Side-chain requirements of a nanobody directed at a DUF4352 protein

The starting design is a 120-residue nanobody modelled against a DUF4352 domain-containing protein from Bacillaceae. All structures and binding outcomes described here come from computation rather than measurement.

Target sequence: MKHLIMLVFSLILLAGCSTYGNNTESHAETKDSTAPFEIPEKKKYSNNPQASDDRELKQAGDHIEDENGQLALETIKEGHTVEEIGPVQLVIEDIKVLNYSPSPDLIDYFHAFSDNEANFNYIKFTVAVKNTSDQPINFAPVDLLETNAGEKKDFDDDFYLEKLYGKYESGEVKFGNMGFVLNDTKVDELKSITITTSDVMDESQGTIAEAKEFEIGLE

Starting nanobody sequence: EVQLVESGGGLVQAGGSLRLSCAASGFTIGNYITYWYRQAPGKEREWVAAIKRNGNTRYADSVKGRFTISRDNSKNTVYLQMNSLKPEDTAVYYCNVIIIDDANELRSYWGQGTQVTVSS

The predicted pose of the binder on its target:
């Protein structure tokens, strides 16, 4: 019993770590769930002054109340989407649809984003981006996001405003949250999103790689 | 020091027009989202309009089609063009900027306001 428990614990721990090491992930899916570079642990996103902390919301119906308001998880699509845009490697992680009631101090911020700033649904995901080239580039992970209902968002509709749009030094990895309010798309109508990146540009505004468009199913 | 100064308010007859200005100093206004609010006597502050960094705009339903927010980056100034004014537009109008600073803290800055009075 002692040796069996230790073996089970060790196997579970190694399997948990295998998302980076040994590439032991099953190949049953069409998407590669293994990231092509080291991704910092999500729990290190500790300061979001514009949003409640969603890190512990893991299944539909989970909710939290904190100093920034009340947040509930409506749906989640687990897994990684991995895209390459020339020298850029882009990872989009679990996609959440959240219902948010901001605290009174934050409602004013959401006038720029929501038709109903006291309570709204939004799409949230974490991105990780690496510049694998030997030169600085300019890149935006989400230049356009469109829901299957035709609702369109640009980079300036992201209300997390983390420093994910702009310059990436050679070899640099950035990661952070993005969030887009759903004004026109109901949660039960949301079946997919289509993301278009920016071009990958050099410092002289020359195109290194053209923008990539891809669809992520949310069902 | 971040400062916002509203101007251009005054007395106008119903159906008239006014243009408000929000002059910014201590920061580049085009790098941030700028809001207009108004507060009538005895009422809660009401959001009116917003302009985002890319120039996209949003409006409250009560002013949509009559008011236009705009920005002139060369003058570091945001404007509110108010047309077809109604007595219910009478309020002190405030400019507001919300900044997420280098310490990753959300800061709200307000001007002192400019009075708009619309006579019937």
């Amino acid at each position: 019993m002692k040796h069996l428990i230790m073996l089970v614990f060790s196997l579970i721990l190694l399997a948990g770590c295998s998302t980076y090491g040994n590439n032991t992930e099953s190949h049953a899916e069409t998407k590669d769930s293994t990231a092509p570079f080291e991704i910092p642990e999500k729990k290190k996103y500790s300061n979001n002054p514009q949003a409640s902390d969603d890190r512990e919301l893991k299944q539909a119906g989970d909710h939290i109340e904190d100093e920034n308001g009340q947040l509930a998880l409506e749906t989640i699509k687990e897994g990684h989407t991995v895209e390459e845009i020339g020298p850029v490697q882009l990872v989009i992680e679990d996609i959440k649809v959240l219902n948010y009631s901001p605290s009174p101090d934050l409602i004013d911020y959401f006038h720029a984003f929501s038709d109903n700033e006291a309570n709204f649904n939004y799409i949230k995901f974490t991105v990780a981006v690496k510049n694998t080239s030997d030169q600085p580039i300019n890149f935006a992970p989400v230049d356009l996001l469109e829901t299957n209902a035709g609702e369109k968002k640009d980079f300036d509709d992201d209300f997390y405003l983390e420093k994910l749009y702009g310059k990436y030094e050679s070899g640099e990895v950035k990661f952070g949250n993005m969030g887009f309010v759903l004004n026109d798309t109901k949660v039960d109508e949301l079946k997919s999103i289509t993301i278009t990146t920016s071009d990958v540009m050099d410092e002289s505004q020359g195109t290194i790689a053209e923008a990539k468009e891809f669809e992520i199913g949310l069902e | 020091e971040v400062q916002l100064v509203e101007s251009g308010g005054g007395l106008v007859q119903a159906g008239g027009s006014l243009r408000l200005s929000c002059a910014a100093s201590g920061f580049t206004i085009g790098n941030y989202i700028t809001y207009w609010y108004r507060q009538a006597p005895g009422k809660e502050r009401e959001w009116v309009a917003a302009i985002k960094r890319n120039g996209n705009t949003r409006y409250a339903d009560s002013v949509k089609g009559r008011f236009t927010i705009s920005r002139d980056n060369s003058k570091n100034t945001v404007y509110l063009q108010m047309n077809s004014l109604k007595p219910e537009d009478t309020a002190v109008y405030y400019c507001n900027v919300i900044i997420i600073d280098d310490a990753n803290e959300l800061r709200s800055y307000w001007g002192q306001g400019t009075q708009v009075t619309v006579s019937s």

Residues are numbered sequentially along each chain, without an antibody numbering scheme. The nanobody lies across a helical stretch of the target, Asp108 to Phe113, which it meets with Ile33 and Tyr35 of CDR1 and framework residues Tyr37 and Trp47. CDR2 faces the target's acidic Asp115, Asp154, Asp156 and Asp157, while CDR3 reaches target Asn47, Pro49, Gln50, Tyr109 and Leu161. Every mutation is in the nanobody, and each mutant is built from and compared with the current lead, initially the starting design.

1. Y35W enlarges a CDR1 tyrosine that hydrogen-bonds to the backbone of target Tyr109 and packs against Tyr109, His111 and Ala112. The result is a large predicted loss. Tryptophan still touches Tyr109 and Ala112 but gives up the hydrogen bond and His111, suggesting that the site needs tyrosine's shape and hydroxyl.

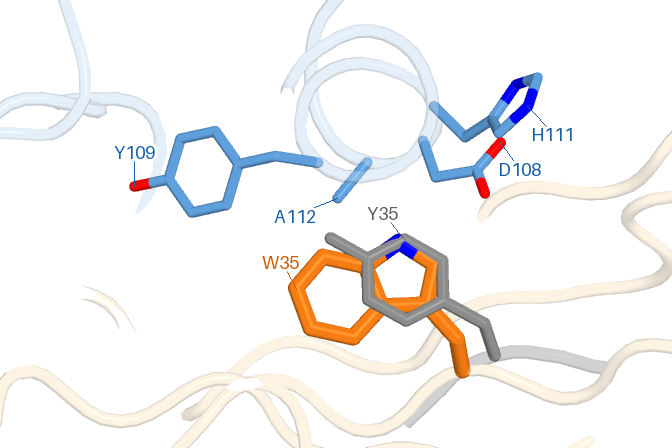
Y35W beside target Asp108, Tyr109, His111 and Ala112, with the old side chain gray, the new one orange and target residues blue. Here and below, any dashes link polar atoms that lie close in one sampled model; the text follows the consensus of the predictions, so the two can differ.

2. A50P+I98S alters CDR2 Ala50, which rests on target Ala112, and CDR3 Ile98, which rests on target Tyr109. Predicted binding is much weaker. Pro50 still meets Ala112, but Ser98 has no consistent contact, and nanobody Arg58 stops packing on target Ser114. Lost hydrophobic cover over Tyr109 and backbone strain from proline are both plausible causes, which this mutant cannot separate.

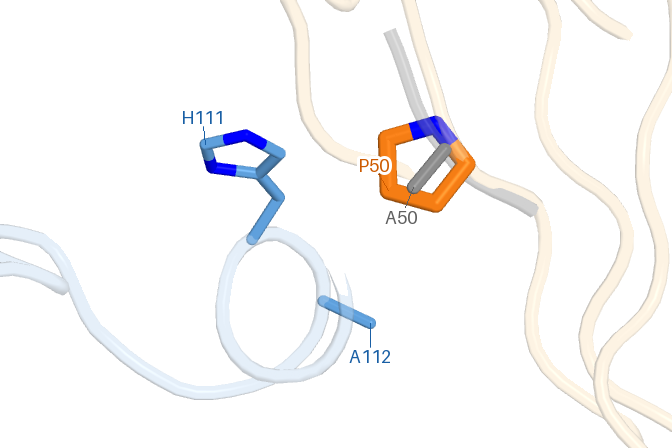
A50P with target His111 and Ala112.

3. K52A truncates a CDR2 lysine that packs on target Ala112 and forms a salt bridge with Asp157. It is predicted to be deleterious. Alanine makes no lasting contact, and nanobody Arg53 loses its backbone hydrogen bond to target Asp156. A long, positive side chain probably helps hold this loop against the acidic patch.

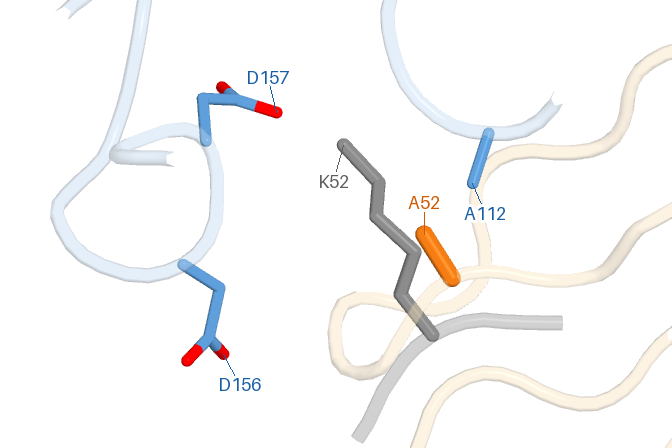
K52A with target Ala112, Asp156 and Asp157.

4. Y35V puts a small branched residue in place of the tyrosine that contacts target Tyr109, His111 and Ala112. This mutant is far inferior by the score. Valine does not engage the target at all steadily. Since a larger and a smaller hydrophobic residue both fare badly, tyrosine's particular reach and hydrogen bond seem to matter.

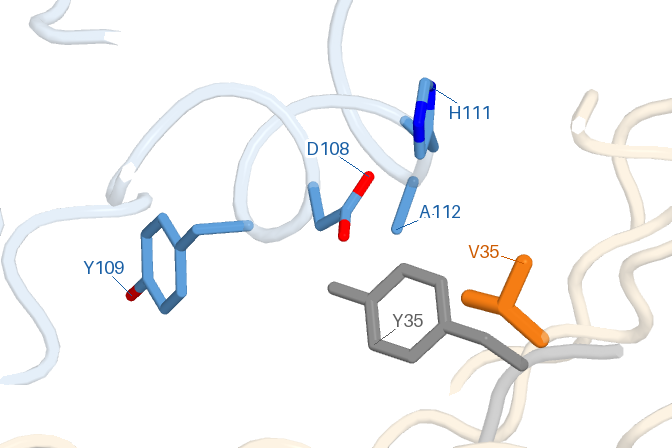
Y35V with target Asp108, Tyr109, His111 and Ala112.

5. L106M changes the CDR3 leucine lying against target Pro49, Gln50 and Tyr109. There is a predicted gain, and the mutant becomes the current lead. Methionine retains those partners and also reaches the target's own Leu106. Its flexible, unbranched chain may fit this largely hydrophobic patch more easily in the present design.

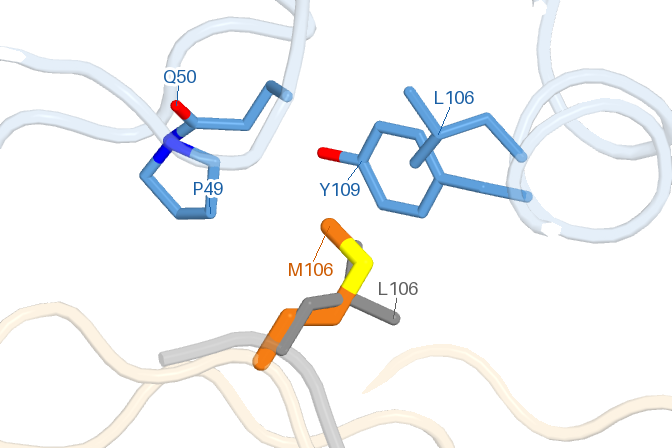
L106M with target Pro49, Gln50, Leu106 and Tyr109.

6. K52R exchanges the lysine that, in the current lead, pairs with target Asp157 and both packs on Ala112 and hydrogen-bonds to its backbone. The mutation is predicted to be neutral and is not retained. Arginine forms salt bridges with Asp156 and Asp157 and touches Phe113, but loses the hydrogen bond. Either long cation apparently supplies what alanine could not.

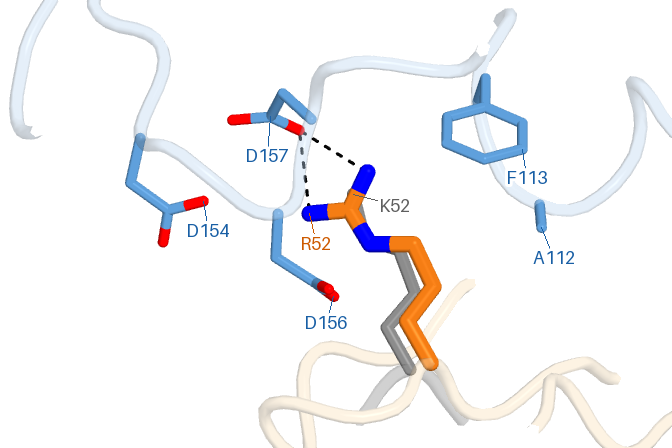
K52R with target Ala112, Phe113, Asp154, Asp156 and Asp157.

7. I100Y+M106V changes CDR3 Ile100, now touching target Gln50, and Met106, which spans target Pro49, Gln50, Leu106 and Tyr109. A large predicted loss follows. Tyr100 lies against target Leu161 instead, Val106 keeps only Pro49, and nanobody Asn104 loses its hydrogen bond to target Asn47. Valine is probably too short for the patch, although the tyrosine may share responsibility.

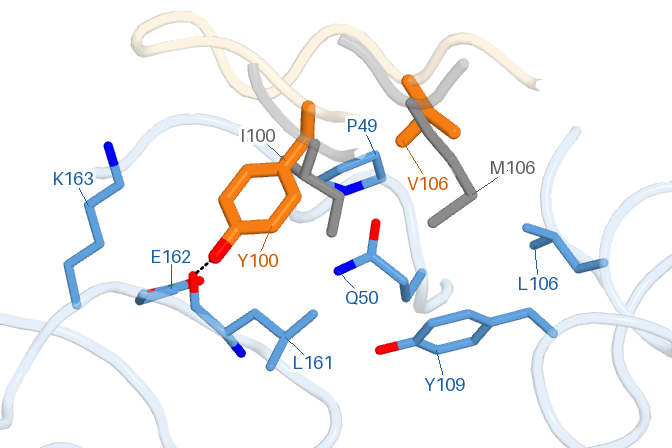
I100Y+M106V with target Pro49, Gln50, Leu106, Tyr109, Leu161, Glu162 and Lys163.

8. R58Q replaces a CDR2 arginine that hydrogen-bonds to the backbones of target His111 and Ser114, packs along Ala112 to Ser114 and forms a salt bridge with Asp115. Predicted binding becomes far weaker. Glutamine retains only the Ala112 contact. Shorter and uncharged, it presumably cannot link the backbone carbonyls at the helix end with the neighbouring carboxylate.

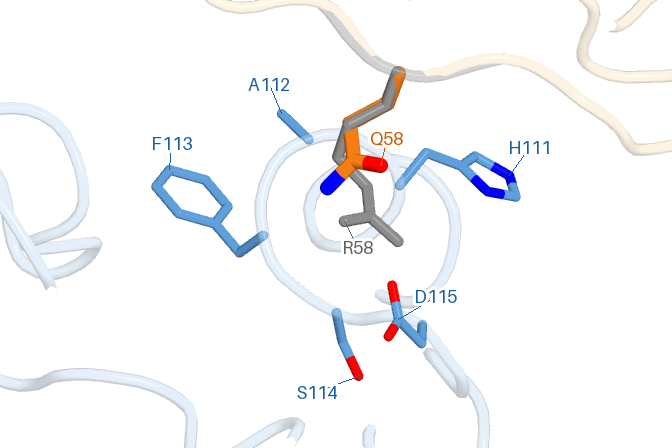
R58Q with target His111, Ala112, Phe113, Ser114 and Asp115, the old binder laid onto the new pose.

9. R53I removes the charge from a CDR2 residue that meets target Asp156 through packing, a salt bridge and a backbone hydrogen bond. The mutant is superior by the score and becomes the current lead. Isoleucine keeps the backbone bond. Nanobody Gly55 gains its own to Asp156 and Lys52 packs on target Phe113 and Asp156, while Asn54 releases target Asp154. A better-seated loop may outweigh the lost salt bridge.

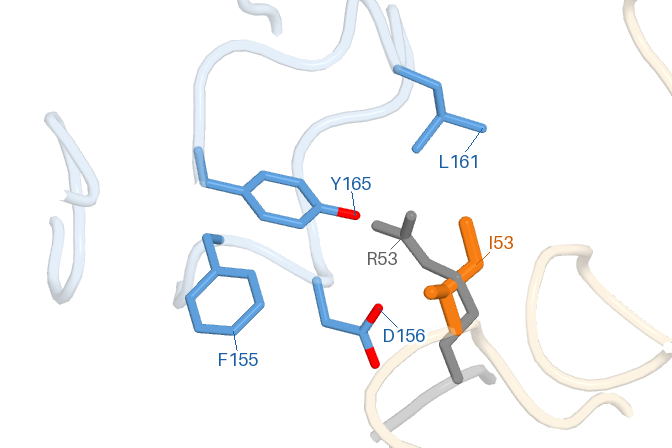
R53I with target Phe155, Asp156, Leu161 and Tyr165.

10. I33L shifts the branch point of a CDR1 side chain that packs on target Ala112 and Phe113. Predicted binding is about the same, so Ile33 stays. Leucine keeps Phe113 and trades Ala112 for Tyr109 and Leu161, suggesting that this hydrophobic surface accepts either shape.

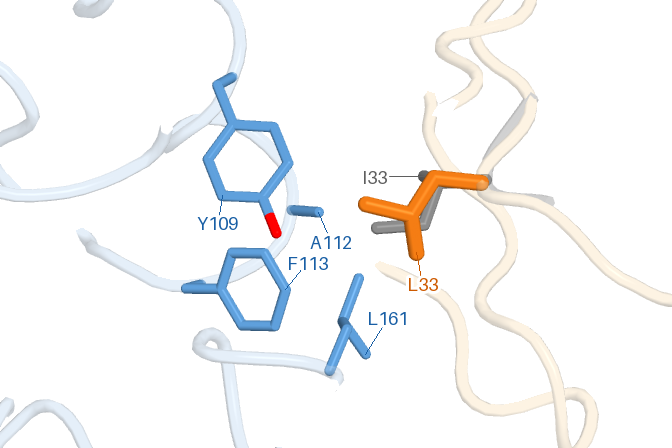
I33L with target Tyr109, Ala112, Phe113 and Leu161.

11. I53K returns a positive charge to the position whose backbone hydrogen-bonds to target Asp156. The outcome is a predicted loss. Lysine only grazes Asp156 and Tyr165, and the backbone bond is gone. With both arginine and lysine ranking below isoleucine, loop conformation seems more important here than charge pairing.

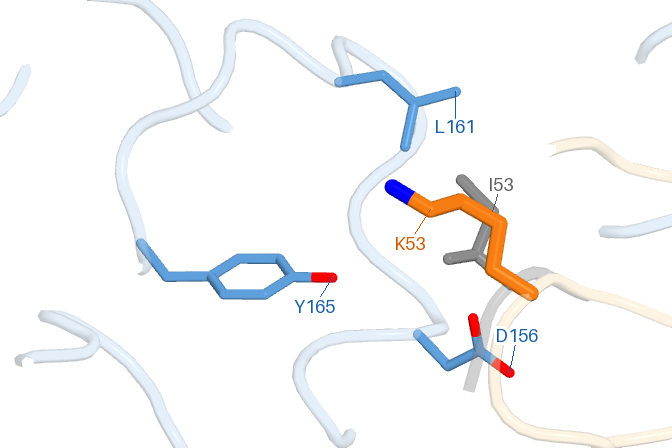
I53K with target Asp156, Leu161 and Tyr165.

12. Y32H+N54G changes CDR1 Tyr32, which has no stable target contact, and CDR2 Asn54, which packs on target Phe155 and Asp156 and hydrogen-bonds to Asp156 through its backbone. Predicted binding is stronger, and both mutations enter the current lead. His32 also makes no stable contact, Gly54 keeps only the backbone bond, and nanobody Ile33 gains target Tyr109. Glycine may ease the turn around Asp156, but neither mutation can be credited alone.

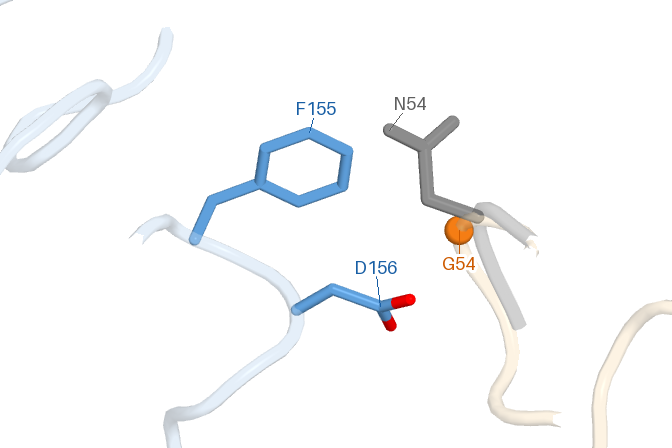
N54G with target Phe155 and Asp156.

13. I98F introduces an aromatic ring where CDR3 packs on target Tyr109. The score is essentially unchanged, and Ile98 is kept. Phenylalanine touches Asp108 as well as Tyr109, while nanobody Ile100 moves from target Gln50 to Pro49. Hydrophobic cover of Tyr109 appears sufficient, with no evident reward for extra bulk.

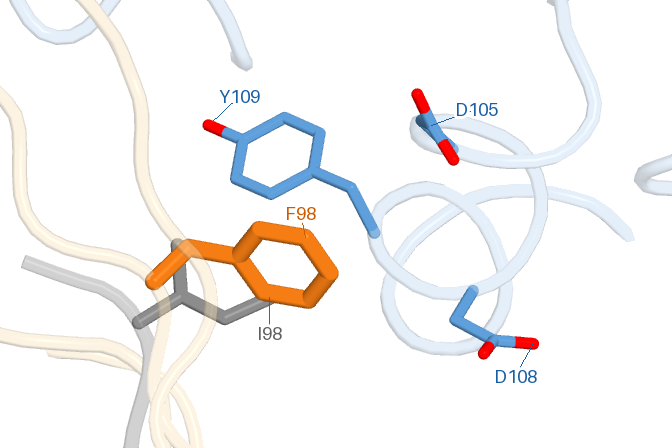
I98F with target Asp105, Asp108 and Tyr109.

14. M106L restores the original residue at the CDR3 site contacting target Pro49, Gln50, Leu106 and Tyr109. The reversion is predicted to be neutral, and methionine remains. Leucine now reaches the same partners, including target Leu106. Methionine's earlier advantage may therefore depend on the rest of the design.

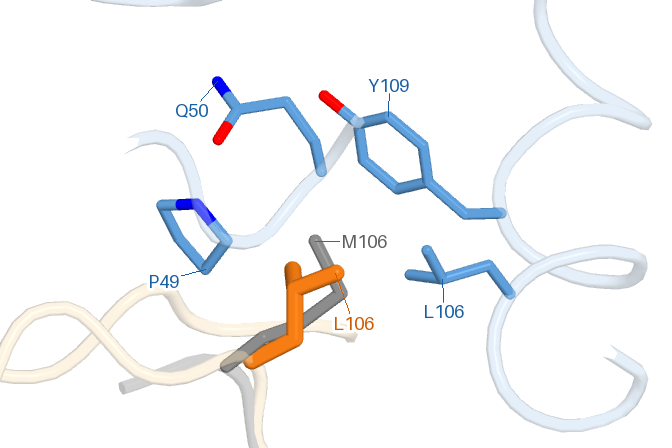
M106L with target Pro49, Gln50, Leu106 and Tyr109.

15. N56L+R58P alters CDR2 Asn56, which hydrogen-bonds to target Asp154 and Asp156, and Arg58, which engages target His111 through Asp115. The mutant is inferior by the score. Leu56 keeps the packing and backbone bond at Asp156 but loses Asp154, and Pro58 touches only Ala112. A new salt bridge joins nanobody Asp102 to target Lys163. Losing arginine is a likely cause, given R58Q, though the effect of Leu56 is unresolved.

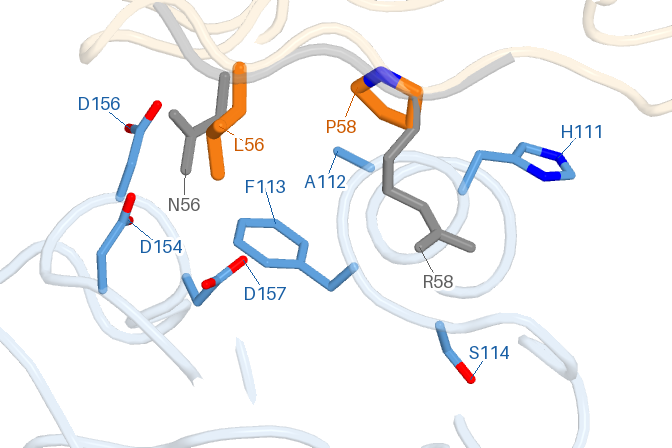
N56L+R58P with target His111, Ala112, Phe113, Ser114, Asp154, Asp156 and Asp157.

16. N104S shortens a CDR3 residue that hydrogen-bonds to the backbone of target Asn47 and packs on Pro49. There is no clear predicted gain or loss, and Asn104 stays. Serine preserves both interactions and also packs on Asn47, so either small polar side chain seems adequate.

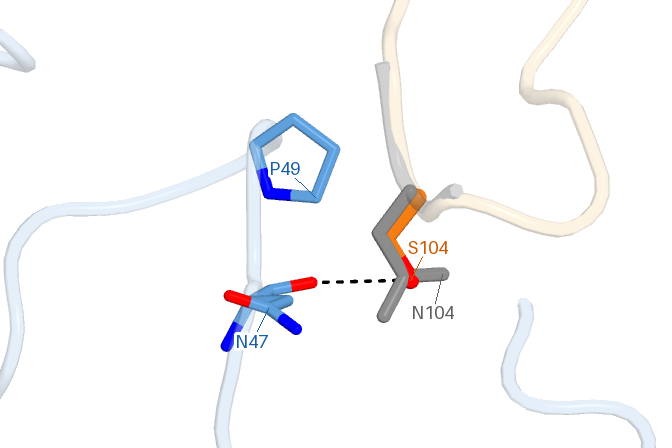
N104S with target Asn47 and Pro49.

17. G55L adds a side chain to the CDR2 glycine whose backbone hydrogen-bonds to target Asp156. Predicted binding changes little, and the mutation is not adopted. The bond persists, leucine finds no new partner, and nanobody Ile53 loses a contact it has in the current lead with target Leu161. This position seems to contribute mainly through its backbone.

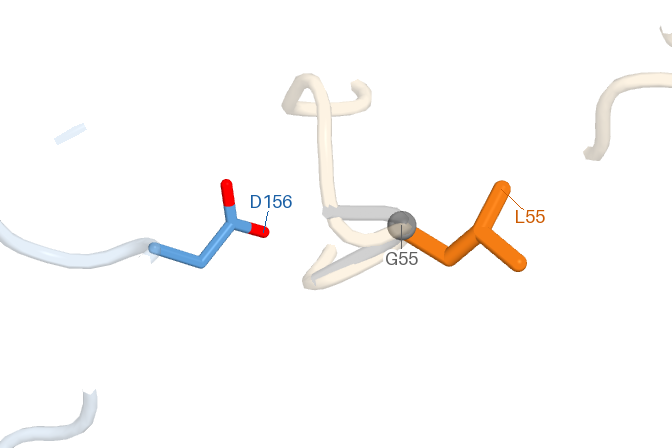
G55L with target Asp156.

The best design overall is mutant 12, which carries Y32H+R53I+N54G+L106M. It is far superior to the starting design by the score, and its interface is predicted with confidence.

Final nanobody sequence: EVQLVESGGGLVQAGGSLRLSCAASGFTIGNHITYWYRQAPGKEREWVAAIKIGGNTRYADSVKGRFTISRDNSKNTVYLQMNSLKPEDTAVYYCNVIIIDDANEMRSYWGQGTQVTVSS

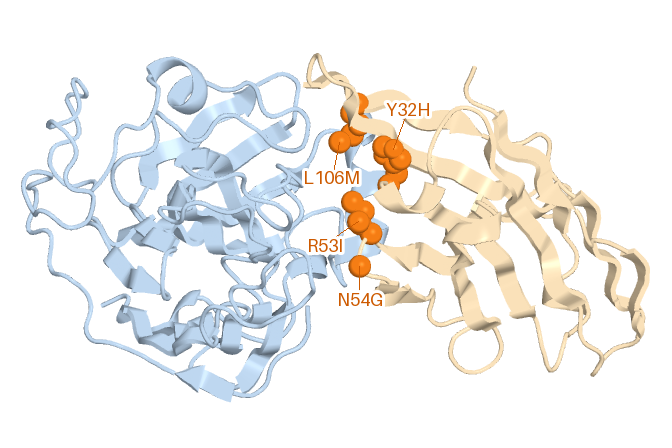
The final complex, with the target pale blue, the nanobody pale orange and side chains that differ from the start shown as orange spheres.

Against this target, the predictions favor firm anchoring along the stretch from Tyr109 to Asp115. Nanobody position 35 prefers tyrosine, which bonds to the backbone of target Tyr109, and position 58 prefers arginine, which links the helix end to target Asp115. Position 52 wants lysine or arginine facing target Asp157. Around target Asp156, the favored arrangement is a turn that offers backbone hydrogen bonds from nanobody positions 53 to 56, with isoleucine at 53 and glycine at 54, the latter tested only together with His32.

The surface around target Tyr109 suits hydrophobic side chains, with some latitude: isoleucine or leucine at nanobody position 33, isoleucine or phenylalanine at 98, and methionine or leucine at 106. Asparagine or serine serves at 104. The predictions argue against resizing Tyr35, shortening and neutralizing Lys52 or Arg58, and placing a cation at 53 simply because an aspartate is near. Small residues at 98 or 106 and proline at 50 or 58 also warrant caution, although each appears only in a double mutant.